Substitutions in a minibinder against a bacterial cyclase

The target is a bacterial cyclase: MVRVSRSIEIDVTPEAFHRVVQDYARYPEFVPEVKAVRVGQRQGDSVDVTYWLDVKLKLFDFTLRHITRSLERIEWTLVRGGEFMRANEGAWTIEATRAGGTRATYAIEIDLGPMVPGTLEKALAERGLPNMLANFKTRAESLRETMR

The starting binder is: SALARKQRQVRKVSRKLIKEVVKQLAIDFMIEILQDEIAENGEGGGAGQKRAAIRRLRKLYPLVEKKVRKIKKKYLRLEAQLAVLQAEWDAANN

This is the structural model for those sequences.
Amino acid sequence: MVRVSRSIEIDVTPEAFHRVVQDYARYPEFVPEVKAVRVGQRQGDSVDVTYWLDVKLKLFDFTLRHITRSLERIEWTLVRGGEFMRANEGAWTIEATRAGGTRATYAIEIDLGPMVPGTLEKALAERGLPNMLANFKTRAESLRETMR
Amino acid sequence: SALARKQRQVRKVSRKLIKEVVKQLAIDFMIEILQDEIAENGEGGGAGQKRAAIRRLRKLYPLVEKKVRKIKKKYLRLEAQLAVLQAEWDAANN
Repeated sequence: MVRVSRSIEIDVTPEAFHRVVQDYARYPEFVPEVKAVRVGQRQGDSVDVTYWLDVKLKLFDFTLRHITRSLERIEWTLVRGGEFMRANEGAWTIEATRAGGTRATYAIEIDLGPMVPGTLEKALAERGLPNMLANFKTRAESLRETMR
Repeated sequence: SALARKQRQVRKVSRKLIKEVVKQLAIDFMIEILQDEIAENGEGGGAGQKRAAIRRLRKLYPLVEKKVRKIKKKYLRLEAQLAVLQAEWDAANN
């Protein structure tokens, strides 16, 4: 079990960043580890999303239930961990900055199961999270240019 | 049954494949960590020993990678055989 949290500042409005975060079908375009997604039927503020990650030529799949609480908060829990994952839950917290941009905080609690050594699990979470946040930032800021 | 035996074969090879993928990933991250430590601590912080460790890991990596490819090939073959047996069972039990 690993718990990590990190924040990043993004030069787009919170509404614009929220749209990037909730556009799960587009994640393969800018999150390199995500090979494919399947977005289920929305049920109120909830949607189940299945992710396929391509790791060393093996596809790993899992399903998260994403719950949009507000413009400022998207949470998730694990529906199905596939062959490996035991826990994956967390939240985006999306806040306005004084300059009109966004400060987004990603917090996750993850358990990749018994086949992943604890030191590797910690390395994946701690080293992977900054890269993932940078990918979301780059995506959001690039769409600002085209959405104008 | 043939279907049940094939399902067990697939699970066994899948677990073996996951184990080797985890090993391959661990090697990548160990090299990255050692490289970062050399960059942060300079030549006086055990850099020679860390470089030697990186060289050993780089020699190990292609052996693990080859094993991953071999097991994946077996896994895909067994999955195809399972798909056939599953379809035959479904047809017989509709």

All structures and binding effects described here come from computed models of the complex, not from measurements.

What happens with K72->Y, on the binder's second helix, where the lysine lies against target L57 and hydrogen-bonds to its backbone? The substitution is predicted to boost binding, and this variant becomes the running best. Y72 loses the hydrogen bond but stays against L57, which binder V68 now touches too. More nonpolar surface around the leucine may outweigh the lost bond.

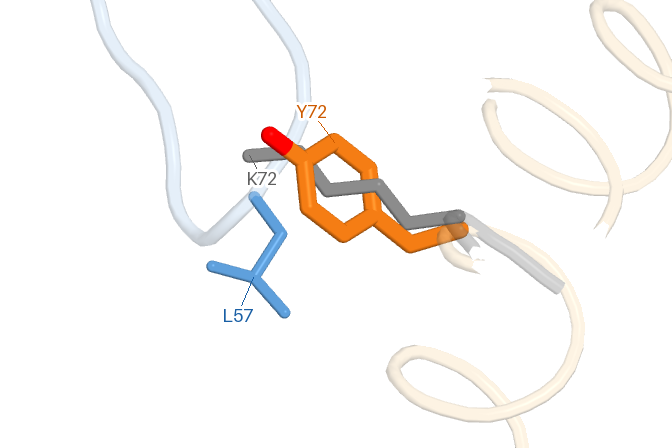
K72->Y is shown beside target L57, with the old side chain in gray, the new one in orange and the target residue in blue. Each close-up shows one of several predicted models, with close polar atoms joined by dashes; the text goes by what most predictions agree on, which may be fewer bonds.

Binder V21, on the first helix, rests against target K56 and F60. How does V21->D fare? It is predicted to diminish binding greatly, so valine stays. The binder can no longer be placed on the target with confidence. A likely reason is the cost of stripping water from a charged carboxylate next to a phenylalanine ring.

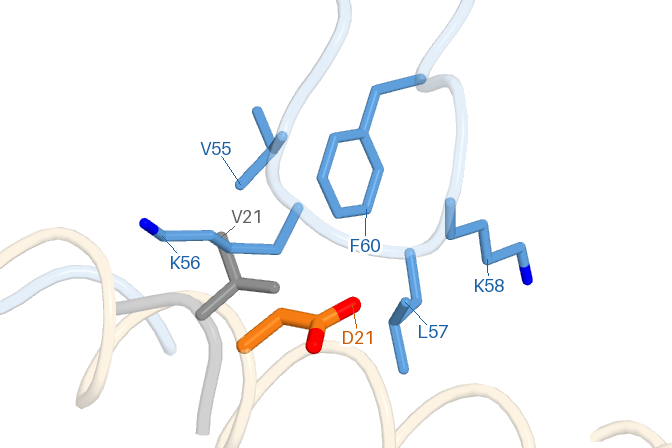
V21->D is shown with target V55, K56, L57, K58 and F60.

Farther along the first helix, binder F29 meets the target's helical residues L120, A123, L124 and R127. What does F29->V do? A boost in binding is predicted, and the variant takes over as the running best. V29 reaches only L120. Binder A26 now meets L120, L25 meets L124 and V21 meets target K58, while V22 and L25 give up some earlier contacts. The smaller side chain may let the helix settle differently against the target.

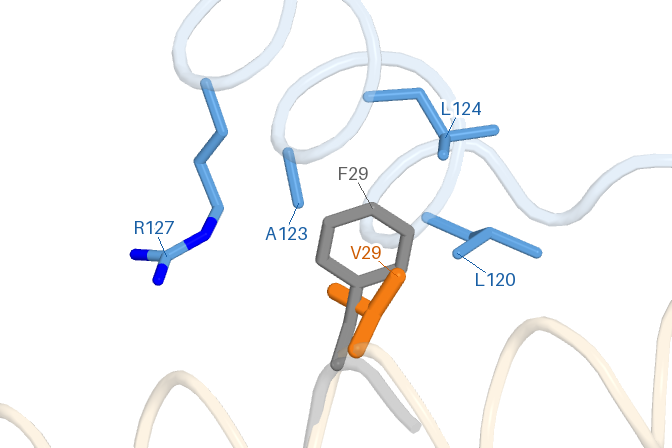
F29->V is shown with target L120, A123, L124 and R127.

Does K19->R matter, given that this first-helix lysine touches target M115? Predicted binding is about the same, and the running best stands. The arginine only grazes M115. Both side chains are long and positive, and methionine offers neither a charged partner, which may explain the indifference.

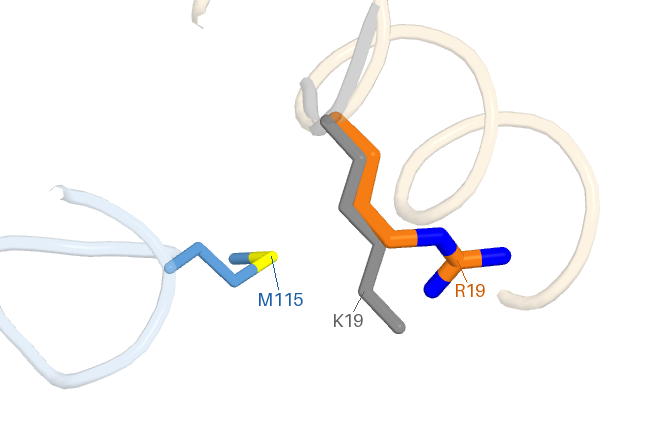
K19->R is shown beside target M115.

On the binder's second helix, V68 and Y72 both lean on target L57. What follows from V68->G/Y72->Q? The pair is predicted to boost binding and is carried forward in the running best. G68 hardly reaches L57, whereas Q72 lies against it and restores the backbone hydrogen bond. Binder V21 and Q24 also gain contact with L57, though I18 and V21 lose some contacts elsewhere. The amide and the extra room may seat this target loop better, but neither substitution can be credited alone.

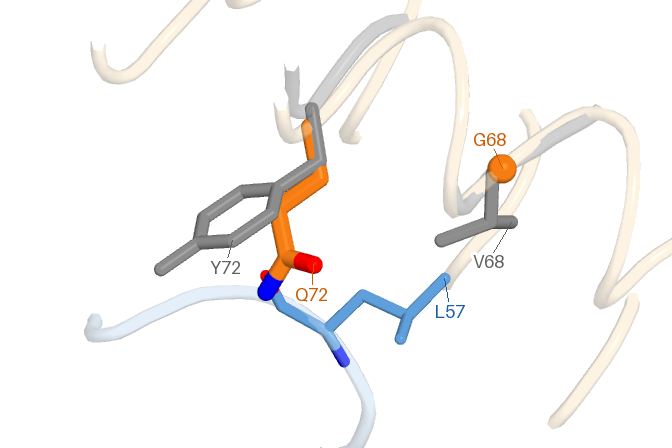
V68->G/Y72->Q is shown around target L57.

On the binder's first helix, S14 hydrogen-bonds to target E83, and Q24 sits against target K56 and L57. What is the effect of S14->H/Q24->E? This variant is predicted to diminish binding and is set aside. H14 touches target K58 and E83 without the hydrogen bond, and binder I18 loses K58. E24 keeps the same neighbors but forms no salt bridge with K56. The lost bond or an unpaired charge could be responsible.

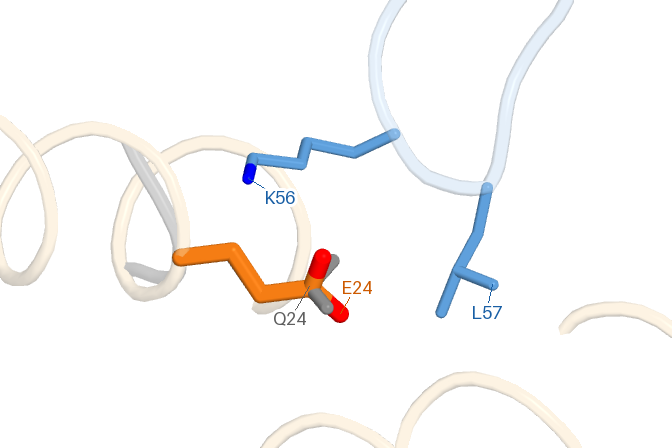
Q24->E is shown with target K56 and L57.

How does L17->V/Q72->G compare, when first-helix L17 touches target K58 and second-helix Q72 both contacts target L57 and bonds to its backbone? Binding is predicted to diminish, leaving the running best in place. V17 reaches both L57 and K58, but G72 has no lasting contact with the target, and binder Y75 loses its contact with K58. A looser hold on the loop from the second helix is a plausible cause, although the valine may contribute.

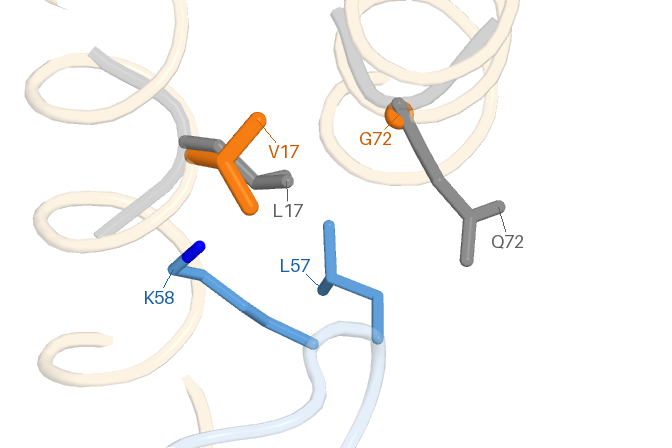
L17->V/Q72->G is shown with target L57 and K58.

In the middle of the first helix, binder V21 contacts target K56, L57 and F60, while binder L25 contacts V55 and K56. What comes of V21->Y/L25->Q? Together they are predicted to diminish binding sharply, and neither is kept. Y21 now lies against target V55, F60 and F84, Q25 moves to target L120, and binder Q24 loses K56. The bulky ring may displace the loop, or the polar glutamine may suit its nonpolar surroundings poorly.

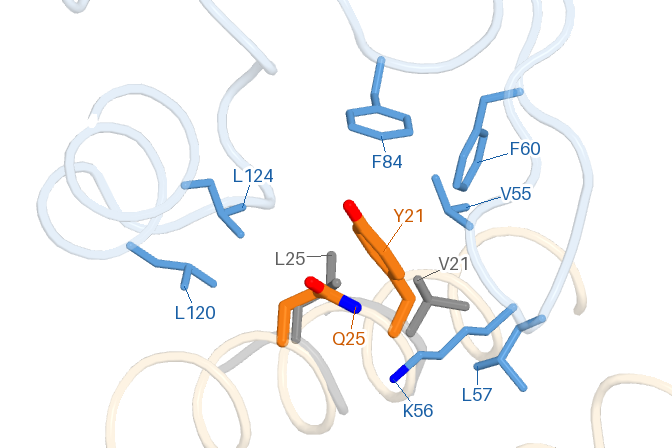
V21->Y/L25->Q is shown with target V55, K56, L57, F60, F84, L120 and L124.

Binder R15, on the first helix, lies alongside target M115. What does R15->M change? It is predicted to leave binding much as it was, so arginine remains. The methionine keeps the M115 contact, and binder V29 picks up target L124. The contact at position 15 probably relies on the side chain's nonpolar stretch more than on its charge.

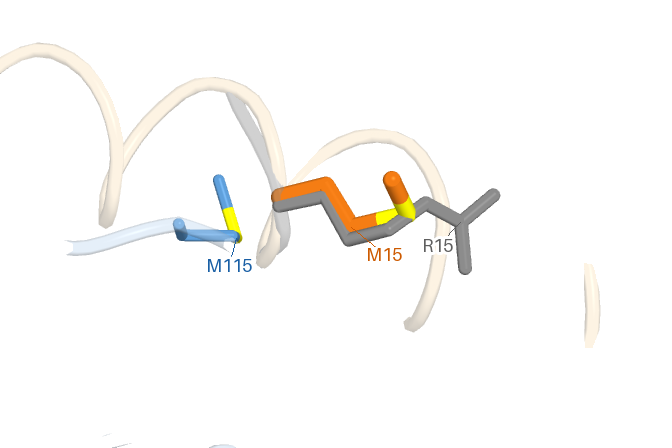
R15->M is shown beside target M115.

And what of S14->G/R15->K, which replaces the serine bonded to target E83 and the arginine against target M115? No appreciable change in binding is predicted, and the running best holds. G14 loses the hydrogen bond and merely brushes target K58, while K15 stays on M115. The serine's bond therefore seems dispensable, so its loss alone is unlikely to explain the result of S14->H/Q24->E.

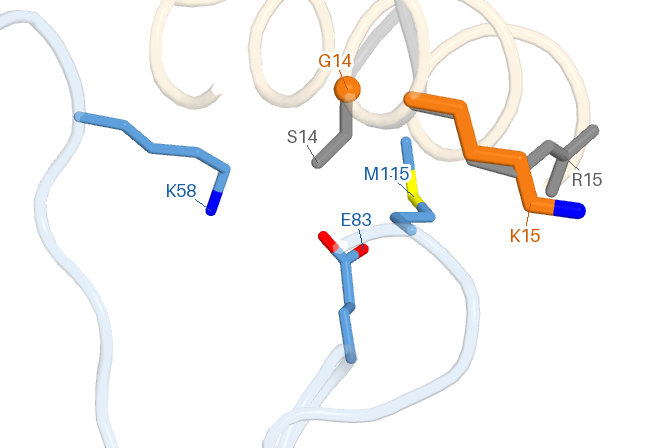
S14->G/R15->K is shown with target K58, E83 and M115.

What happens with V21->I, at the binder valine nestled among target K56, L57 and F60? Predicted binding stays about level, and valine is retained. I21 keeps those neighbors and adds target K58, while binder L17 gains L57. Isoleucine is branched and nonpolar like valine, which probably explains why it is tolerated where aspartate, and tyrosine paired with L25->Q, are not.

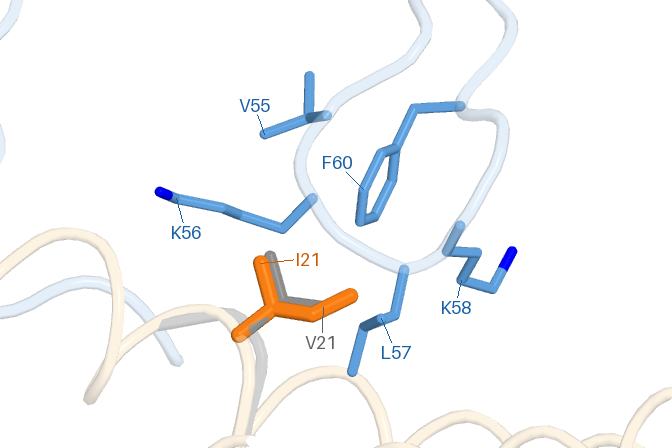
V21->I is shown with target V55, K56, L57, K58 and F60.

Binder A26, on the first helix, touches target L120, and E65, on the second, just skims target L57. How does A26->S/E65->L turn out? The combination is predicted to diminish binding and is dropped. L65 settles against L57, but S26 scarcely meets L120. Binder V21 loses target K56 and L25 loses V55 and K56, as V22 gains target V116 and P117 and L25 gains L120. This suggests an unfavorable shift of the first helix away from V55 and K56, which either substitution could cause.

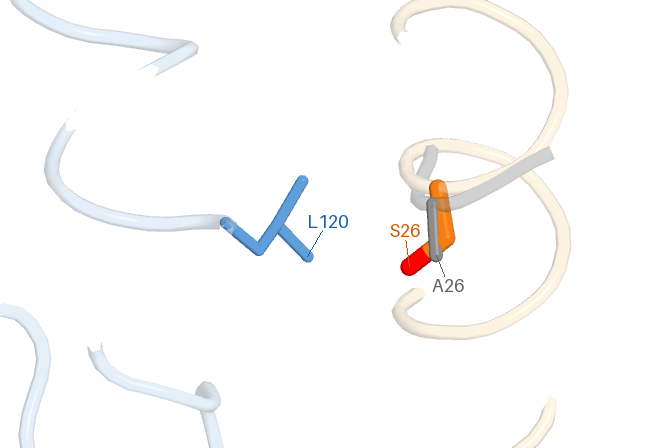
A26->S is shown beside target L120.

On the second helix, binder Y75 rests on target K58. Does Y75->H make a difference? The substitution is predicted to be roughly neutral for binding and is not adopted. H75 makes only glancing contact with K58, which now hydrogen-bonds to binder S14, and binder L25 gains target L124. These new contacts may offset the loss.

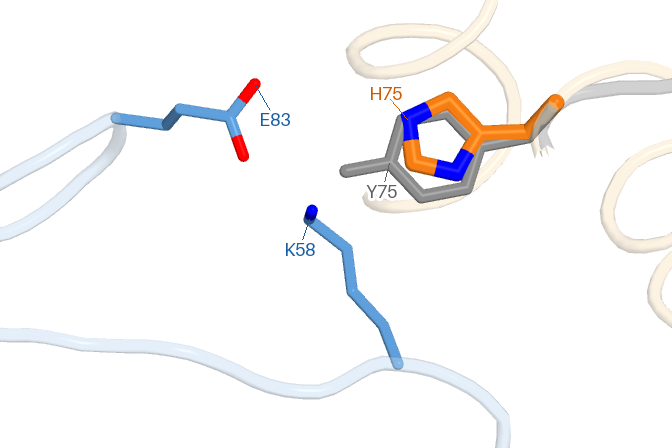
Y75->H is shown with target K58 and E83.

What if the same tyrosine against target K58 becomes aliphatic, as in Y75->L? Binding is predicted to hold steady, and the running best keeps Y75. The leucine is almost out of reach of K58, which again bonds to binder S14. An aromatic ring appears to be optional here.

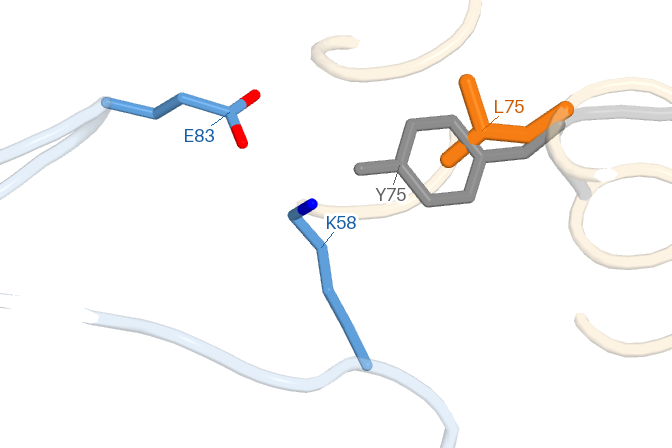
Y75->L is shown with target K58 and E83.

Toward opposite ends of the first helix, binder Q7 has no persistent target contact and D36 forms a salt bridge with target R127. What does Q7->E/D36->E bring? The prediction is for essentially unchanged binding, so the running best is unaltered. E7 stays clear of the target and E36 preserves the salt bridge. The flexible arginine can probably accommodate an acid of either length.

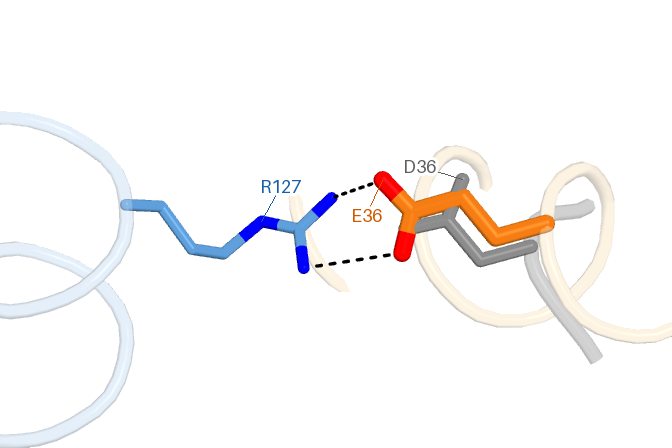
D36->E is shown beside target R127.

In the running best, first-helix K19 only brushes target M115. What is the result of K19->M? Predicted binding is comparable, and the substitution is not carried forward. M19 makes fuller contact with M115, and binder L25 gains target L124. The contacts do not explain why this added packing brings no benefit.

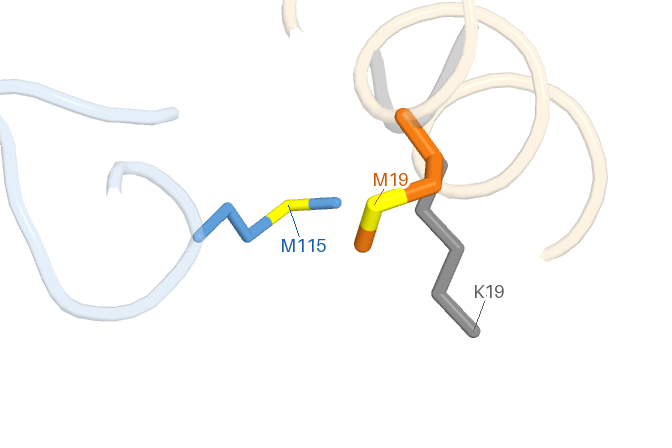
K19->M is shown beside target M115.

The best design overall carries F29->V/V68->G/K72->Q, which together are predicted to boost binding greatly over the start, with a confidently modelled interface. Its sequence is: SALARKQRQVRKVSRKLIKEVVKQLAIDVMIEILQDEIAENGEGGGAGQKRAAIRRLRKLYPLVEKKGRKIQKKYLRLEAQLAVLQAEWDAANN

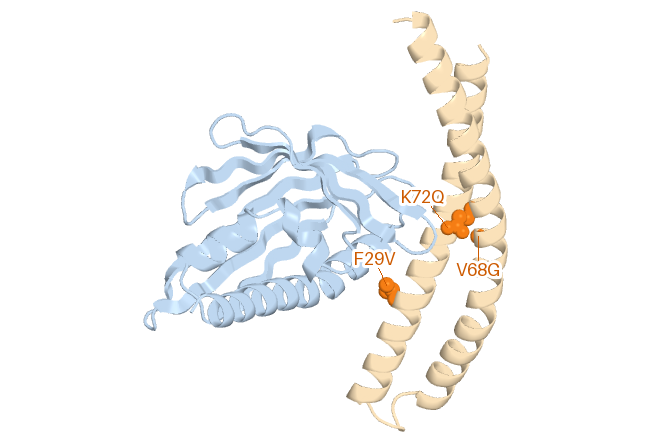
The whole final complex is shown with the target in pale blue, the binder in pale orange and the side chains that differ from the start as orange spheres.

The predictions favor a binder whose first helix lays nonpolar side chains, L17, I18, V21 and L25, along the target stretch from V55 to F60. Position 21 does best with a compact branched residue, valine or isoleucine. Facing target L120, small nonpolar residues serve well, with alanine at 26 and valine preferred to phenylalanine at 29. Polar contacts flank this core: binder D28 and Y61 engage target K56, and acids at 32 and 36 pair with target R127, though of these only 36 is varied. On the second helix, the favored arrangement is a side chain at 72 that reaches target L57, at best glutamine together with glycine at 68. Binder positions 15, 19 and 75 are tolerant.

The predictions argue most clearly against aspartate at binder position 21. They also strongly disfavor V21->Y/L25->Q and, less severely, S14->H/Q24->E, L17->V/Q72->G and A26->S/E65->L, with the share of each substitution in these pairs unresolved.